User: The target is the bacterial NUDIX-family ADP-ribose pyrophosphatase YjhB: MTDLEKKIGEIKVGYPDCCYQVGKNWFRYRAAAIIIEDGCMLAVTNPTSPHYYSVGGGVNMNEKSEDCVVREVLEETGAAYEVDRLAVVCENLFLGKEDSLDGFNCHVLEFYYLMKSRGSKDVHSESYGWNNAKEELVWIPIEKLPETNIKPEFLKTRIPEILKNCSVLHIVNDER
The starting design is a 70-residue minibinder: RRRFDFNFSKKEHRWLRRVERRLGIDVDRLLPDLARFLREAGFDANAPPTERRFQKFVRLVKEFLYRLAR

Structure prediction before any mutation:
Amino acid sequence: MTDLEKKIGEIKVGYPDCCYQVGKNWFRYRAAAIIIEDGCMLAVTNPTSPHYYSVGGGVNMNEKSEDCVVREVLEETGAAYEVDRLAVVCENLFLGKEDSLDGFNCHVLEFYYLMKSRGSKDVHSESYGWNNAKEELVWIPIEKLPETNIKPEFLKTRIPEILKNCSVLHIVNDER
Amino acid sequence: RRRFDFNFSKKEHRWLRRVERRLGIDVDRLLPDLARFLREAGFDANAPPTERRFQKFVRLVKEFLYRLAR
């Protein structure tokens, strides 16, 4: 067995996602970040996405969602952010209309963490979405969010409230 | 990066990045051959991004890499 073959065998997979599918019903547990710098919220886009969305990703089995959001932010932005607090629990229900989820009843449990400011907008994406499309990071002024095609819809209007009020918002986003 | 008619999930992309770092190779140069290998092996790139899909992806990519190493 060559040294290269040994290295190939040693590449880790990690724990599975908290995600499952039964028929056309798809569930995922997601942790996402609300990152504010200089009055702007960090959002993600890519050429195949019809809307902007938050930095985040699937929570792994045996992973706390707070650790997940830190990991996802580092992976997607190259920057190490610390959690300030849990801000939103969102029940996100929608009919899949894109890519491999077309025709699926999607049920996503989403934890949104407000992240502590770093005092810098210096971030860089190395992340890719579907069809090898590079994800791009965009800073959107909070006052422009209401006119921005960002999902879930609460991100358009609830950021000022989240910044002022330490209570966790429970939001049901039912777009079926 | 170049678009393909072969869709990889976000987790698959991240794992390929790990492969690139661990092995010191340019995965982008391999993508056309890898996509062909996966298609011929029956990997369903239109399936939802489940753990079963990811495990199959990992197994097939490792098999592809082993063939290149030999």
How does it sit?

Reply: Its first and third helices flank target Ile8, Ile11 and Val13. Binder Lys10 and Arg14 reach a cluster of target glutamates, and the loop before helix three rests on target Gln21 and Phe104. Every structure and binding effect here comes from computation, not experiment.

User: One variant puts valine in place of Asn7, tyrosine in place of Lys10 and tyrosine in place of Phe54. Asn7 grazes target Asn131, Lys10 pairs with target Glu76 and Glu135, and Phe54 touches target Val13. What is the net effect?

Reply: A large predicted loss, with no reliable pose. Removing lysine's charge from an acidic site may be responsible, though no mutation is isolated.

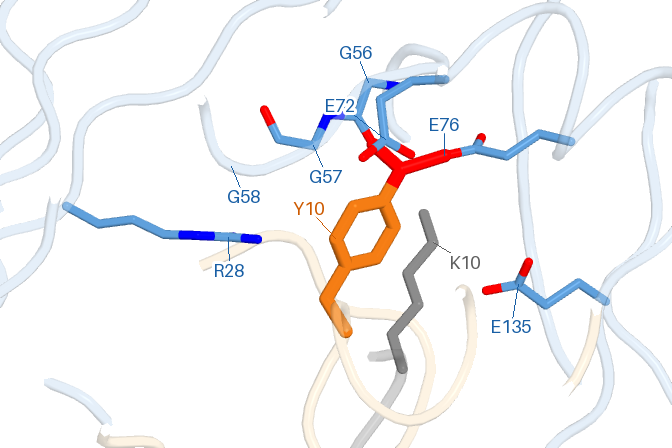
Tyrosine (orange) in place of Lys10 (gray), with target residues in blue, including Gly56, Glu76 and Glu135. Throughout, dashed lines are the polar contacts of just the one model drawn; the text goes by what most predictions agree on, which may be fewer bonds.

User: Is binding lost with arginine in place of His13, which touches target Tyr128 and Asn132, and alanine in place of Glu51, which touches target Pro16?

Reply: No, it is predicted to improve, making this the incumbent. Arg13 lies against target Trp130, while Ala51 forms a backbone hydrogen bond with target Cys19. A smaller, uncharged side chain may let the backbones approach.

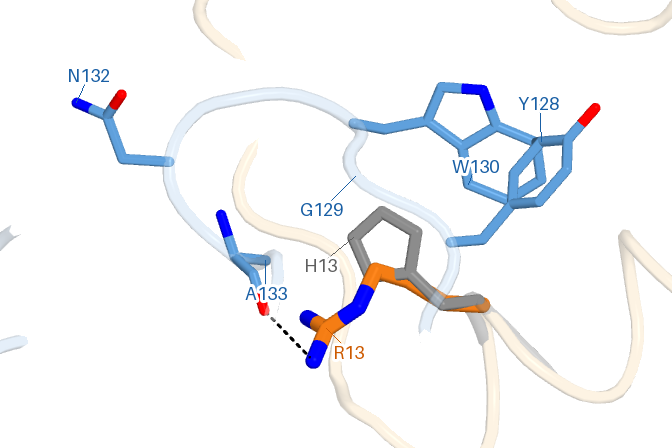
Arginine in place of His13, near target Tyr128, Trp130 and Asn132.

User: Take tryptophan in place of Asp5, lysine in place of Arg22 and arginine in place of Tyr66. Asp5 has no steady partner, Arg22 touches target Ile11, and Tyr66 meets target Glu5, Ile8 and Gly9. How favourable is binding?

Reply: About as favourable in the prediction, so the incumbent stays. Trp5 brushes target Trp130, and Lys22 and Arg66 keep the isoleucine contacts, perhaps through their long hydrocarbon stems.

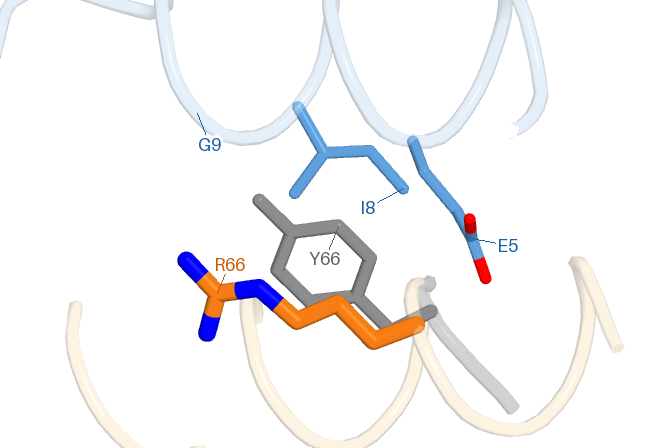
Arginine in place of Tyr66, near target Glu5, Ile8 and Gly9.

User: Consider arginine in place of Lys10 and of Lys11, with lysine in place of Pro48. Lys10 holds its glutamates, Lys11 hydrogen-bonds to target Asn60, and Pro48 nestles against target Trp26 and Phe104. Stronger or weaker?

Reply: Far weaker, the prediction suggests, with no dependable pose. Arginine keeps the charge but may be too bulky, or the hydrophobic patch may need proline.

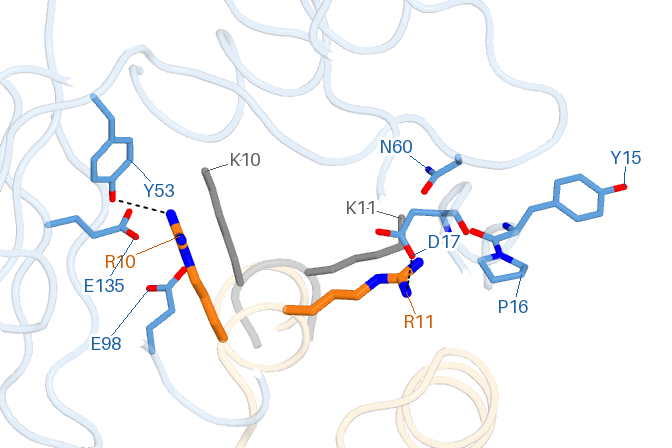
Arginine in place of Lys10 and Lys11, near target Asp17, Asn60 and Glu135.

User: Try tyrosine in place of Arg3, phenylalanine in place of Trp15 and tyrosine in place of Phe54. Arg3 bonds to target Asn132, Trp15 meets target Ile11 and Lys12, and Phe54 skims target Val13. Is it a stronger binder?

Reply: Yes, as modelled, and it becomes the incumbent. Tyr3 grazes target Trp130 and Phe15 retains Ile11. Tyr54 rests on target Pro16 and hydrogen-bonds to Val13's backbone, so its added hydroxyl plausibly helps.

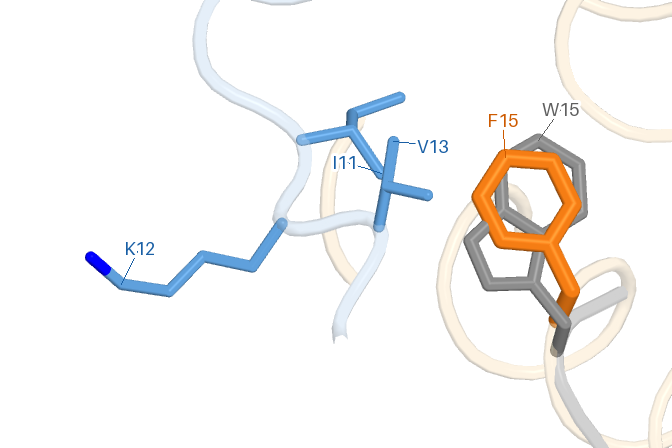
Phenylalanine in place of Trp15, near target Ile11, Lys12 and Val13.

User: What is the net effect of methionine in place of Leu23, valine in place of Tyr54 and glutamate in place of Lys62? Leu23 covers target Ile8 and Ile11, Lys62 bonds to their backbones, and Tyr54 holds target Val13.

Reply: A large computed loss, leaving the pose uncertain. Glutamate cannot donate hydrogen bonds to backbone carbonyls, and valine lacks tyrosine's reach. Either could matter.

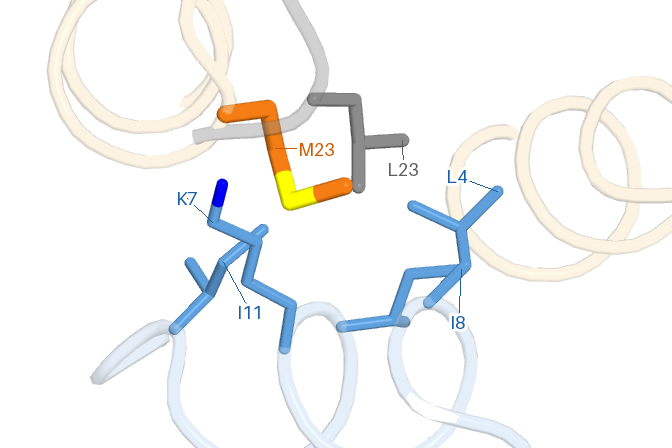
Methionine in place of Leu23, near target Lys7, Ile8 and Ile11.

User: Is binding lost with glutamine in place of Lys11, which meets target Tyr15, Pro16 and Asn60, and glycine in place of Ala51, beside target Pro16 and Cys19?

Reply: Yes, predicted binding declines. Gln11 keeps its partners and adds target Asp17, while Gly51 loses Pro16. The missing charge, or glycine's flexibility in a helix, may outweigh the added contact.

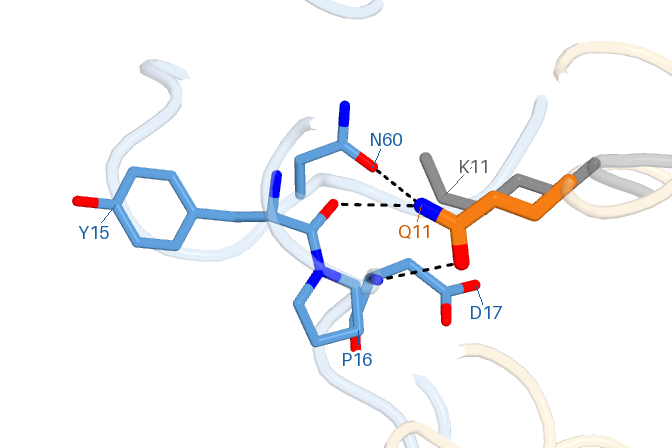
Glutamine in place of Lys11, near target Tyr15, Asp17 and Asn60.

User: How is favourability affected by methionine in place of Phe15, which lies on target Ile11, and valine in place of Tyr54, which spans target Val13 and Pro16?

Reply: It falls sharply in the model. Met15 hardly reaches Ile11, Val54 has no stable contact, and binder Ala51 loses its backbone bond. This stretch of target seems to favor aromatic rings.

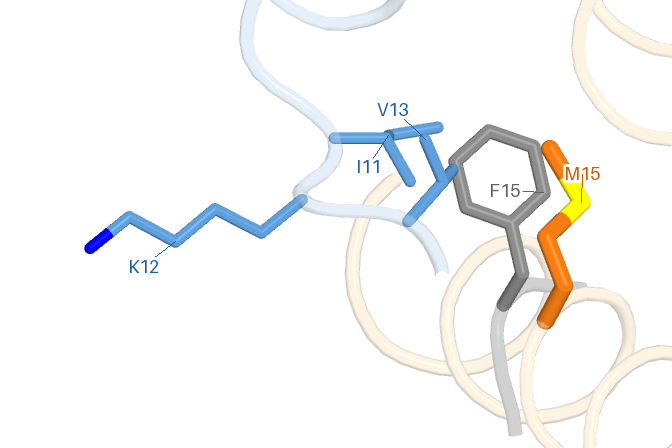
Methionine in place of Phe15, near target Ile11 and Val13.

User: Take asparagine in place of Arg14, serine in place of Ala47 and methionine in place of Thr50. Arg14 pairs with target Glu72, Glu75 and Glu76, Ala47 grazes target Ser100, and Thr50 touches target Tyr20. Stronger or weaker?

Reply: Much weaker, by prediction. Ser47 changes little and Met50 shifts to target Cys19 and Gln21. Short, neutral Asn14 forfeits the salt bridges, a likely cost.

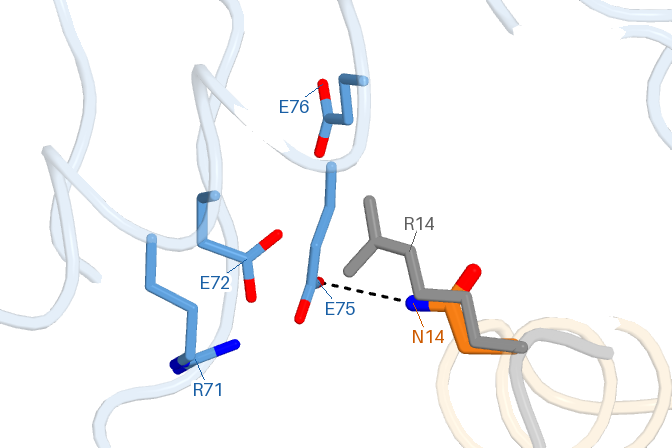
Asparagine in place of Arg14, near target Glu72, Glu75 and Glu76.

User: Now isoleucine in place of Glu20, histidine in place of Asn46 and methionine in place of Thr50. Glu20 skims target Tyr128 and Trp130, Asn46 skims target Ser100, and Thr50 touches target Tyr20. Is this stronger?

Reply: No, it is predicted to be far weaker. Ile20 settles on Trp130, His46 stays peripheral, and Met50 trades Tyr20 for target Gln21. Both variants with Met50 fare badly, hinting that its length disturbs the loop.

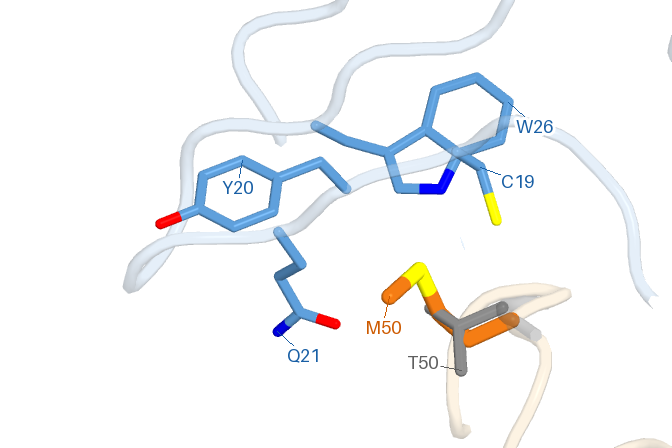
Methionine in place of Thr50, near target Tyr20 and Gln21.

User: What is the net effect of glutamate in place of Arg14, isoleucine in place of Val58 and histidine in place of Tyr66? Arg14 holds the glutamates, Val58 touches target Val13, and Tyr66 meets target Glu5, Ile8 and Gly9.

Reply: A large predicted loss. Ile58 keeps Val13, and His66 drops the Gly9 hydrogen bond. Glu14 faces target Glu72 and Glu75, probably replacing attraction with repulsion.

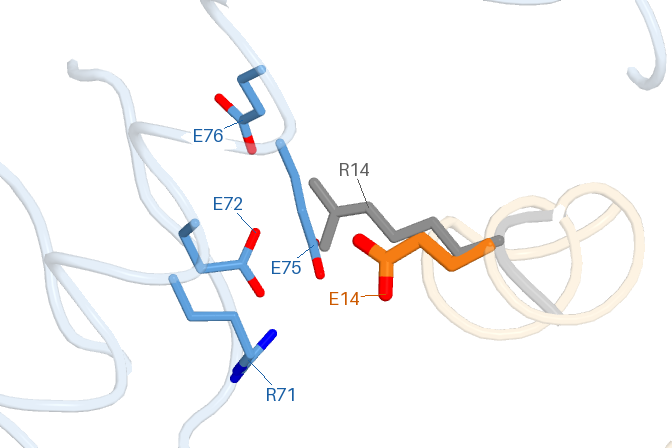
Glutamate in place of Arg14, near target Glu72, Glu75 and Glu76.

User: Is binding lost with valine in place of Arg17, histidine in place of Arg22 and tryptophan in place of Pro49? Arg17 brushes target Tyr128, Arg22 meets target Glu10 and Ile11, and Pro49's backbone bonds to target Trp26.

Reply: No, predicted binding is preserved, and the incumbent stays. Val17 rests on Tyr128, His22 keeps Ile11 and exchanges Glu10 for target Lys7, and Trp49 retains the backbone bond, which presumably needs no particular side chain.

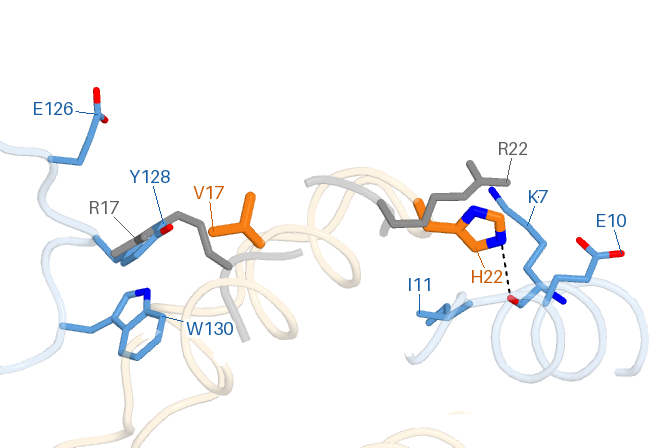
Histidine in place of Arg22 and valine in place of Arg17, near target Lys7, Ile11 and Tyr128.

User: How is favourability affected by threonine in place of Arg14, tryptophan in place of Leu31 and phenylalanine in place of Gln55? The old residues touch the target's glutamates, Trp130 and Pro16, respectively.

Reply: It goes down in the prediction. Phe55 adds target Val13, but Thr14 and Trp31 lack steady partners. Again, the lost salt bridges probably contribute.

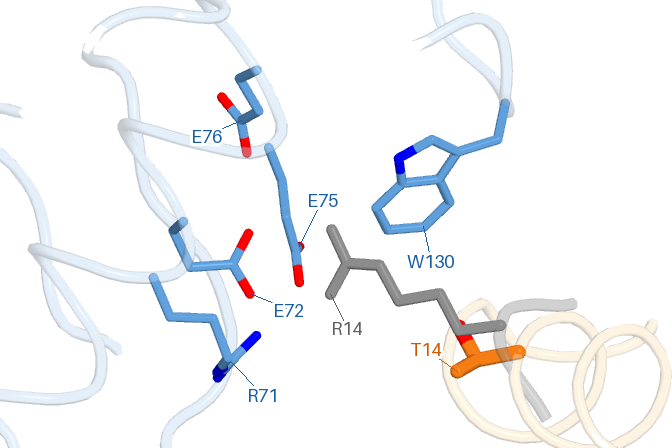
Threonine in place of Arg14, near target Glu72, Glu75 and Glu76.

User: Take tyrosine in place of Phe8, leucine in place of Gln55 and alanine in place of Val58. Phe8's backbone bonds to target Asn131, Gln55 touches target Pro16, and Val58 touches target Val13. Stronger or weaker?

Reply: Stronger, the model suggests, so this is the new incumbent. Tyr8 loses that bond, while Leu55 and Ala58 keep their partners. Binder Tyr54 now packs against Val13, perhaps given room by alanine, but the contacts don't fully explain the gain.

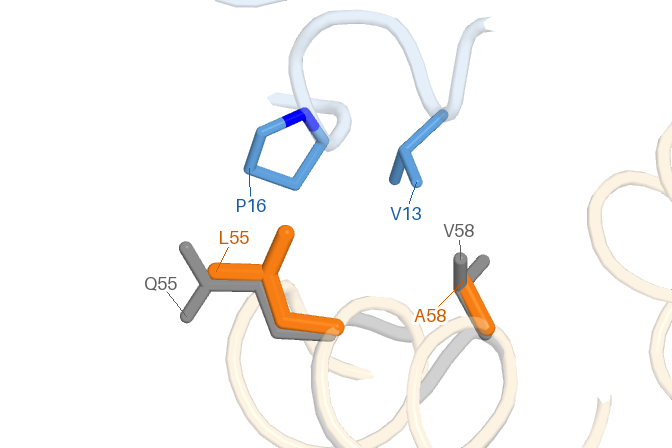
Leucine in place of Gln55 and alanine in place of Val58, near target Val13 and Pro16.

User: Is binding stronger with asparagine in place of Arg18, tyrosine in place of Arg22 and serine in place of Ala51? Both arginines touch target Ile11, Arg18 also bonds to target Lys12, and Ala51 meets target Pro16 and Cys19.

Reply: No, predicted binding is about equal. Asn18 loses contact, while Tyr22 adds target Lys7 and Glu10, and Ser51 adds a bond to Cys19. The changes may offset one another.

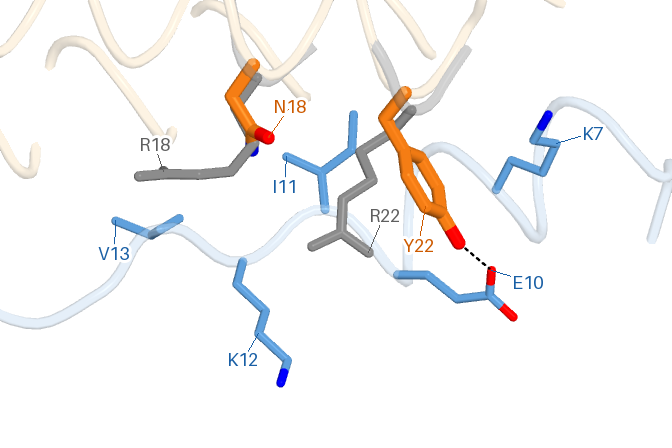
Tyrosine in place of Arg22 and asparagine in place of Arg18, near target Lys7, Glu10 and Ile11.

User: Which design is best overall?

Reply: The incumbent, carrying Tyr3, Tyr8, Arg13, Phe15, Ala51, Tyr54, Leu55 and Ala58, is predicted to bind far better than the start: RRYFDFNYSKKERRFLRRVERRLGIDVDRLLPDLARFLREAGFDANAPPTARRYLKFARLVKEFLYRLAR

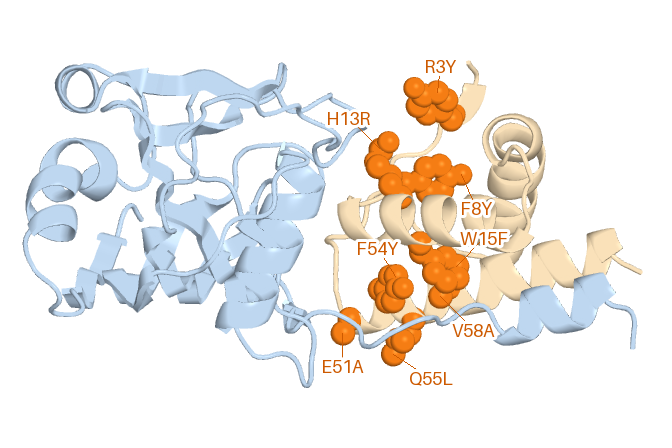
The final complex, with the target pale blue, the binder pale orange and changed side chains as orange spheres.

User: What does this target want from a binder?

Reply: The predictions favor binder Lys10 and Arg14 against the target's glutamates, with Lys11 and Lys62 donating hydrogen bonds to its backbone. They favor hydrophobic Phe15 and Leu23 over target Ile11, and Tyr54 for both packing and hydrogen bonding at target Val13. Binder Pro48 suits the aromatic patch, and alanine or serine at 51 sits well against target Cys19. Binder position 22 appears tolerant.

Since the mutations come in groups, individual blame remains an inference, but the predictions argue against replacing Lys10, neutral or acidic residues at 14, methionine at 50 and valine at 54.